# Mutating a nanobody against a Colicin D immunity protein domain

The target is a Colicin D immunity protein domain-containing protein from Pseudomonadota.

Target sequence: MSAIDKYILLITQFVAGDVTEVQFETSYLRMFKSESMVLSEETYDVLNELFICVDAYCSDPHLRDEEDLDDLELLESAKEALKKLV

Starting nanobody, numbered sequentially along the chain: QVQLVESGGGLVQAGGSLRLSCAASGYTGSILAMGWFRQAPGKEREGVAAMLLAVPVTLYADSVKGRFTISRDKGKNTVYLQMDSLKPEDTATYYCAAASSLQLKGGDAQWGQGTQVTVSS

All structures and binding effects described here, however plausible, are computed rather than measured.

## Step 1: V55T + L104E

In the starting nanobody, V55 of CDR2 rests against target T12, and L104 of CDR3 lies on target V86. With both replaced, predicted binding is much weaker, and the starting sequence remains the working design.

The variant has no reliable bound structure. Both mutations make a nonpolar contact more polar, and a glutamate beside the target's terminal valine may be especially costly, but their effects cannot be separated.

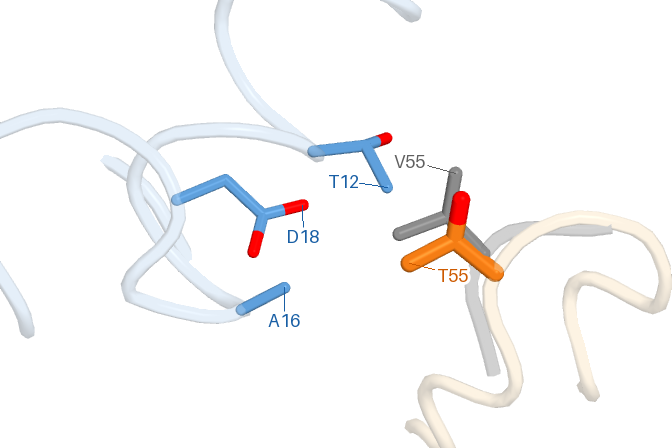
V55T overlaid on the earlier pose near target T12, A16 and D18, with the old side chain gray, the new one orange and target residues blue. These views use one predicted model apiece and draw its polar contacts as dashes; some don't hold up in repeat predictions, and the text doesn't count them.

## Step 2: V55H + Q103S

V55 contacts target T12, while Q103 in CDR3 leans on target I4 and hydrogen-bonds to target D5. The pair is computed to be favorable and enters the working design.

H55 keeps the T12 contact and adds a hydrogen bond to target D18. The shorter S103 bonds instead to the backbone of target L85, and the backbone of neighboring L102 now bonds to D5. Binder V57 loses target A16, and binder K65 no longer sits close to the like-charged target K83. The new hydrogen bonds may explain the gain, though neither mutation can claim it alone.

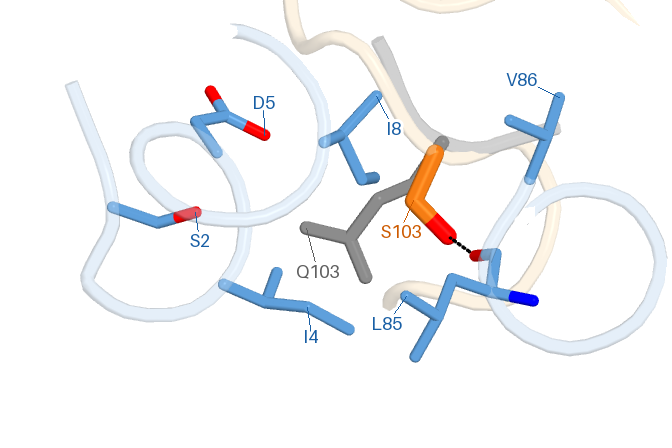
Q103S with target S2, I4, D5, I8, L85 and V86.

## Step 3: S101K + K105I

In CDR3, S101 only grazes target D5, whereas K105 hydrogen-bonds to the backbone of target K84 and lies against V86. The calculation disfavors this combination, so it is dropped.

K101 forms no salt bridge and still hardly reaches D5. I105 makes nonpolar contact with target L85 and V86, but its side chain cannot donate a hydrogen bond. Losing the bond to K84 is a likely cost.

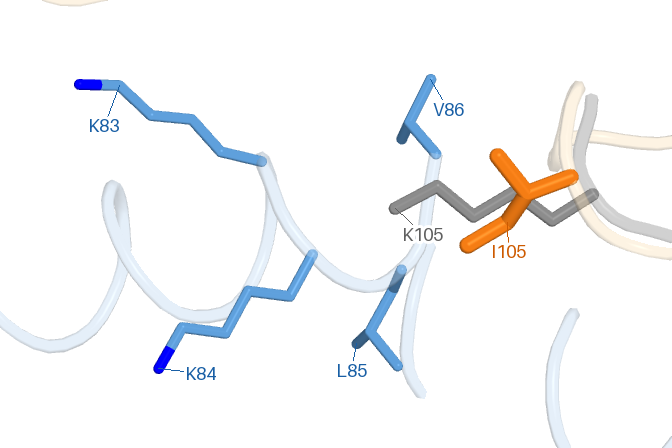
K105I with target K83, K84, L85 and V86.

## Step 4: K105Y

This time K105, the binder's link to target K84 and V86, changes alone. The variant is predicted to bind far more weakly, and lysine stays.

No convincing complex emerges. Tyrosine can donate a hydrogen bond, but its rigid, uncharged ring probably cannot approach the end of the target's helix as a flexible, positive side chain does.

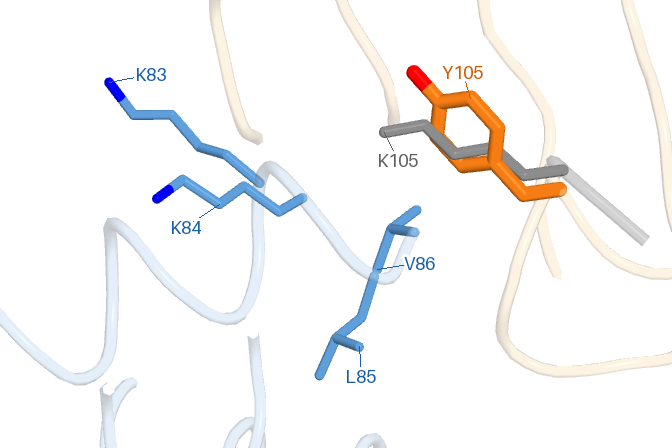
K105Y overlaid on the earlier pose beside target K83 through V86.

## Step 5: H55K + S103M

Binder H55 touches target T12 and bonds to D18, and binder S103 bonds to the backbone of target L85. Predicted binding is weaker after the double mutation, leaving the working design unchanged.

K55 retains T12 and forms a salt bridge with D18, while M103 contacts target I4 but gives up the L85 bond. Binder V57 and L104 also gain contact with target A16 and V86, respectively. An exposed salt bridge often contributes little because both charges are already well hydrated, so the additions may fail to repay the lost hydrogen bond.

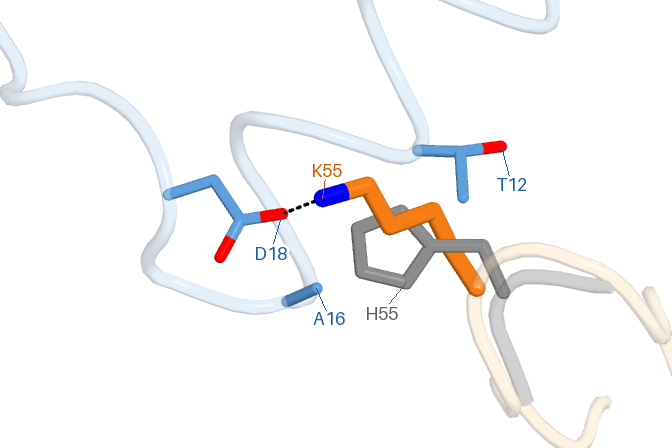
H55K with target T12, A16 and D18.

## Step 6: L102R + K105L

L102 in CDR3 covers target D5, I8 and L9 and bonds to D5 through its backbone. Binder K105 holds target K84 and V86. Replacing them is computed to be unfavorable, and neither mutation is kept.

R102 touches the same residues, with a salt bridge to D5 in place of the backbone bond. L105, like isoleucine before it, lies on target L85 and V86 without bonding to K84. That shared loss suggests that nonpolar contact is not enough at 105, although a charge beside I8 and L9 could also hurt.

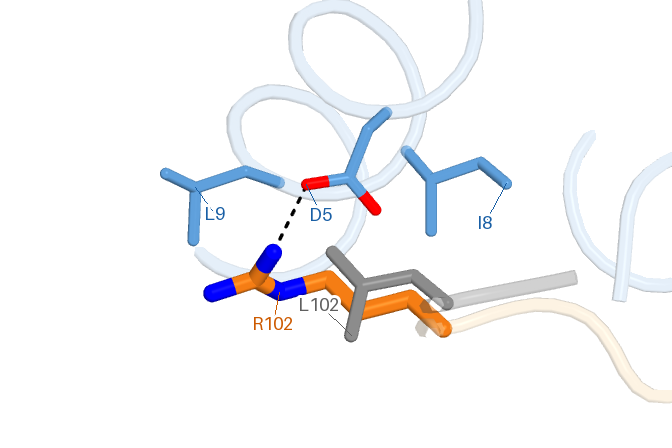
L102R with target D5, I8 and L9.

## Step 7: L52F + S103G

L52 in CDR2 sits against target T12 and V86, and binder S103 supplies the bond to target L85. This pair is strongly disfavored by the calculation and is discarded.

The binder's placement becomes uncertain. Phenylalanine may be too bulky for the leucine's space, while glycine removes the serine hydroxyl and makes the loop more flexible. Either could be responsible.

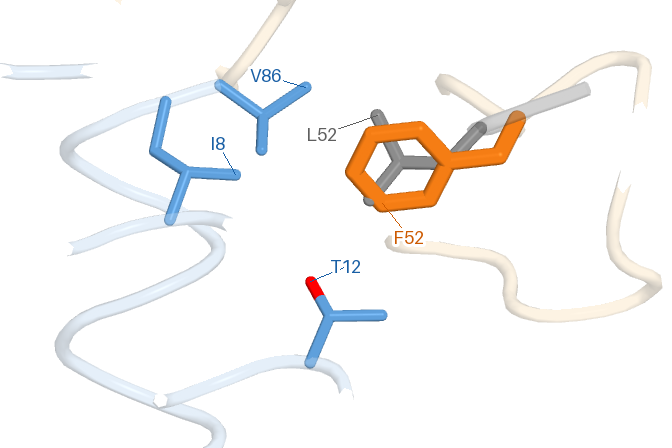
L52F overlaid on the earlier pose near target I8, T12 and V86.

## Step 8: L52F + L102Q

The same mutation of binder L52, beside target T12 and V86, now accompanies a change to L102, which covers target D5, I8 and L9. Predicted binding is again much weaker, so both leucines remain.

This variant also lacks a dependable pose. Its recurrence casts suspicion on L52F, but a polar glutamine against I8 and L9 could be damaging in its own right.

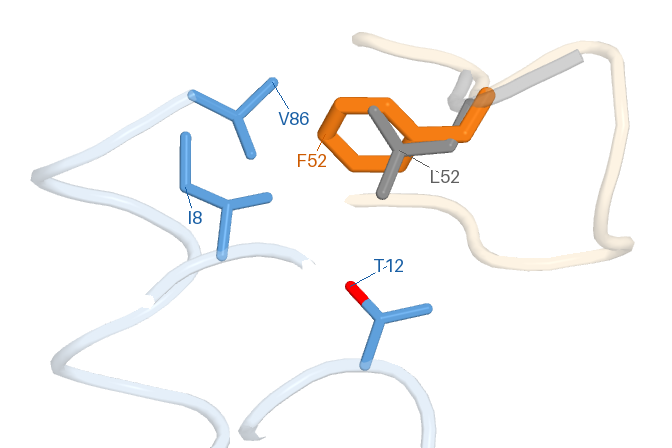
L52F overlaid on the earlier pose, with target I8, T12 and V86 drawn.

## Step 9: L102T + S103D

These CDR3 neighbors touch different target helices, L102 at D5, I8 and L9, and S103 at the backbone of L85. Their joint replacement is computed to be highly unfavorable and is not carried forward.

The model cannot place the variant with confidence. Threonine offers less nonpolar surface than leucine. Aspartate is normally unable to donate a side-chain hydrogen bond, and it brings negative charge near target D5. Both are plausible liabilities.

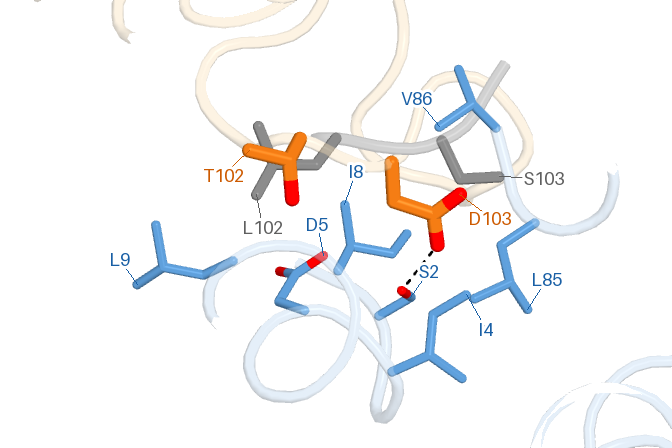
L102T + S103D with target S2, I4, D5, I8, L9, L85 and V86.

## Step 10: S101N + L104W

Binder S101 brushes target D5, and binder L104 shares a backbone-to-backbone hydrogen bond with target V86. The variant is predicted to bind much more weakly, so the working design stands.

No trustworthy arrangement is found. A backbone bond depends on precise loop geometry, which a large tryptophan could disturb, though a contribution from N101 cannot be excluded.

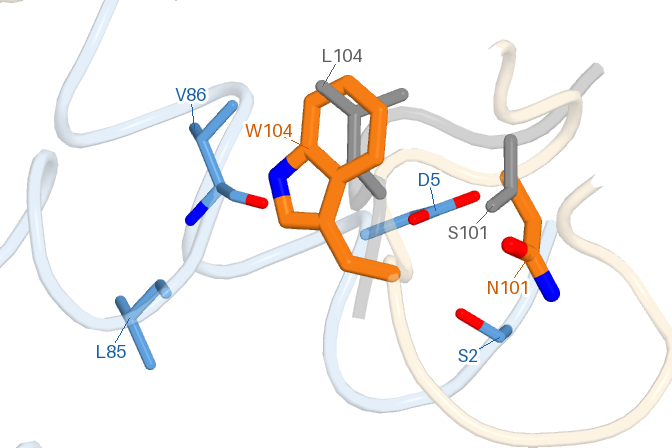
S101N + L104W overlaid on the earlier pose near target S2, D5, L85 and V86.

## Step 11: K105R

Binder K105, bonded to the backbone of target K84 and resting on V86, is the only residue changed. Predicted binding is stronger, and R105 joins the working design.

Arginine hydrogen-bonds to the backbones of target K83, K84 and V86 and lies along K84, L85 and V86. The end of a helix exposes carbonyl oxygens, and a positive guanidinium group can donate to several at once. This probably explains why arginine outdoes lysine where isoleucine, leucine and tyrosine variants do not. The gain comes even though binder K65 is again close to target K83.

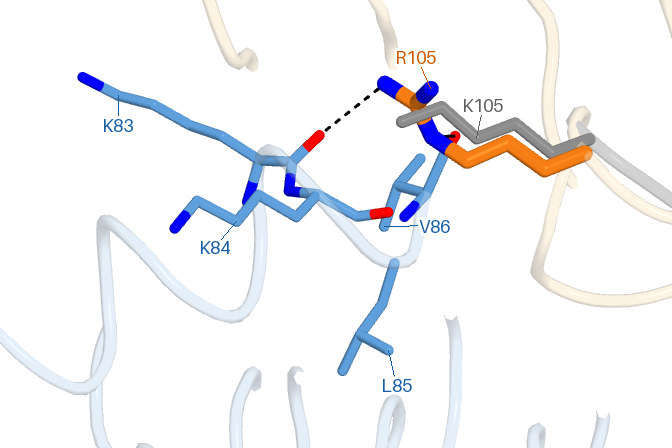
K105R with target K83, K84, L85 and V86.

## Step 12: V57L + G106T

V57 in CDR2 contacts target T12, while G106 in CDR3 has no persistent target partner. The calculation favors the pair, and both mutations are retained.

L57 still rests on T12, and T106 just reaches target I4. These small differences do not explain the result. A fuller fit at 57 or a less flexible CDR3 is possible.

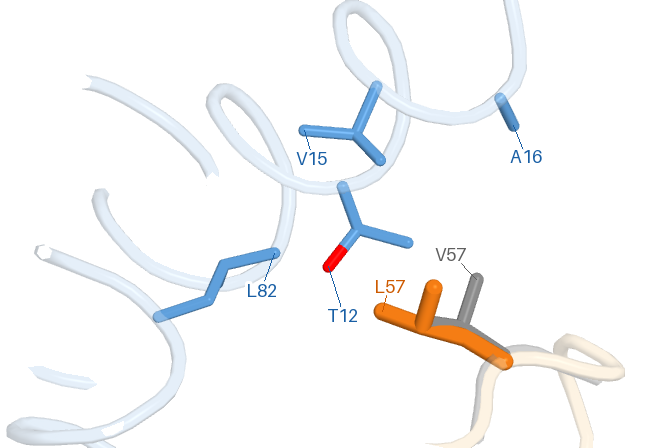
V57L with target T12, V15, A16 and L82.

## Step 13: L102Y + S103R

Binder L102 still covers target D5, I8 and L9 and bonds to D5. Binder S103 now touches target I4 as well as bonding to L85. With these mutations, predicted binding is far weaker, and both are set aside.

Y102 keeps I8 and L9 but loses D5, including the backbone bond. R103 preserves the serine's contacts and adds target I8. Elsewhere, binder L57 gains target V15, Y60 bonds through its backbone to target K83, and L104 gains packing on target V86, while R105 stops packing on target L85. The bulkier pair may shift CDR3 from its preferred position, a cost that the added contacts do not offset.

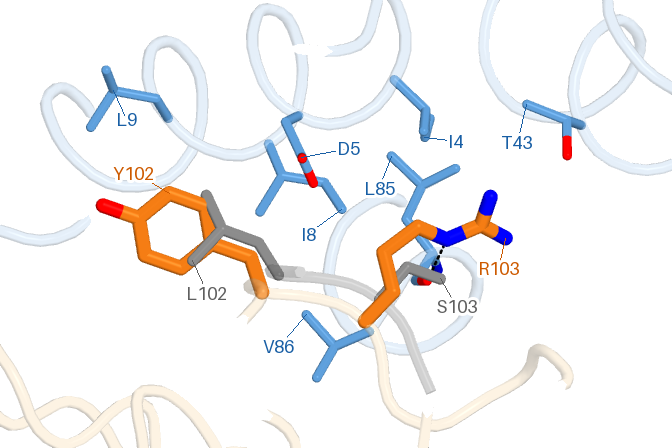
L102Y + S103R with target I4, D5, I8, L9, T43, L85 and V86.

## Step 14: I31L

I31 in CDR1 makes no lasting contact with the target. Predicted binding is essentially unchanged, and the working design keeps isoleucine.

L31 does not engage the target either. A neutral result is reasonable for an exchange of similar side chains away from the interface.

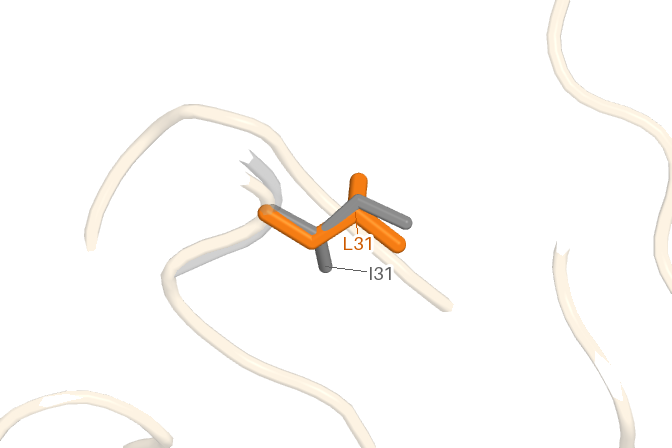
I31L, with no target residue close enough to be drawn.

## Step 15: L32Q + H55I

L32 in CDR1 has no stable target contact. Binder H55 rests on target T12 but by now shows no bond to D18. The variant is predicted to bind more tightly and becomes the working design.

Q32 remains out of contact, and I55 only skims target L9 and T12. Binder L52 loses its packing on target V86, and L57 its packing on T12. The contacts therefore do not account for the gain, which might arise from loop shape and cannot be assigned to either mutation.

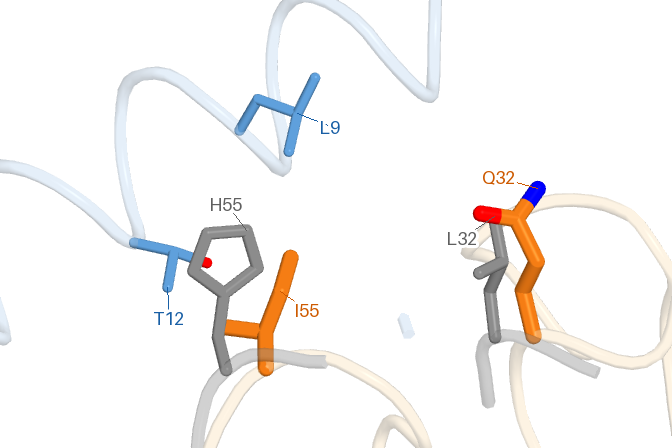
L32Q + H55I with target L9 and T12.

## Step 16: L52Y + R105Q

Binder L52 now lightly touches target I8 and V86, while R105 bonds to the target backbone at K83, K84 and V86. The pair is computed to be very unfavorable and is rejected.

No credible pose remains. Glutamine lacks arginine's charge and reach, and tyrosine puts another aromatic ring at 52. Either change could explain the loss.

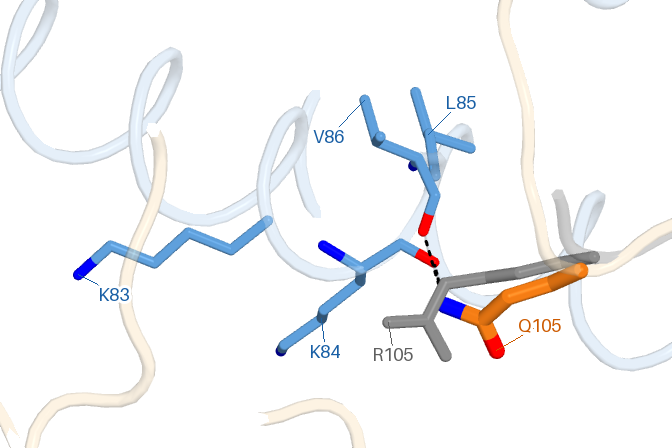
R105Q with target K83, K84, L85 and V86.

## The final design

The best design overall comes from step 15 and carries L32Q + V55I + V57L + Q103S + K105R + G106T relative to the start. Its predicted binding is much stronger than that of the starting nanobody, and its interface is modelled with confidence.

Final sequence: QVQLVESGGGLVQAGGSLRLSCAASGYTGSIQAMGWFRQAPGKEREGVAAMLLAIPLTLYADSVKGRFTISRDKGKNTVYLQMDSLKPEDTATYYCAAASSLSLRTGDAQWGQGTQVTVSS

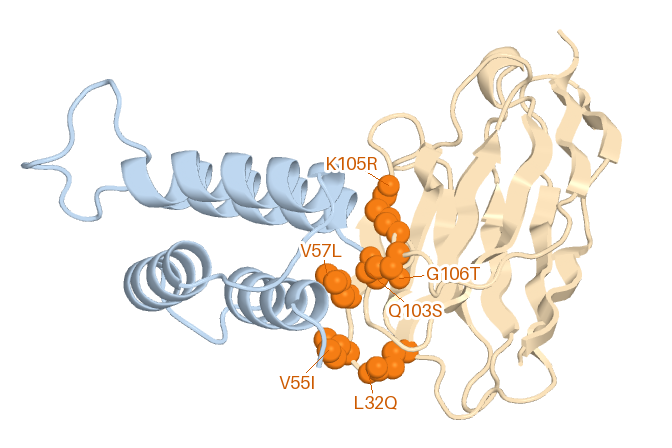
The final complex, with the target pale blue, the binder pale orange and side chains that differ from the start as orange spheres.

## What this target wants from a binder

The predictions favor a binder whose CDR3 spans the target's first helix and its C-terminal end. The clearest preference, isolated by a single mutation, is for arginine at binder position 105, bonding to the backbone of target K83, K84 and V86. Leucine is favored at 102, covering target I8 and L9 while its backbone bonds to D5. A small hydrogen-bond donor, serine, suits 103 between target I4 and L85, and leucine suits 104 against target V86. The evidence at 102 through 104 comes from paired mutations and is less certain.

Alongside CDR3, the aliphatic binder residues L57 and L59 rest on target L82, with L59 also reaching K83 and V86. Framework D62 forms a salt bridge with target K83, despite lying near E80. Neither 59 nor 62 is varied, so their best side chains are unknown.

The calculations discourage uncharged residues at 105, aromatic rings at 52, 102 or 104, polar replacements for L102, and acidic residues at 103 or 104, again mostly on the evidence of pairs. They also give no reason to trade a hydrogen bond involving the backbone for a salt bridge to target D5 or D18.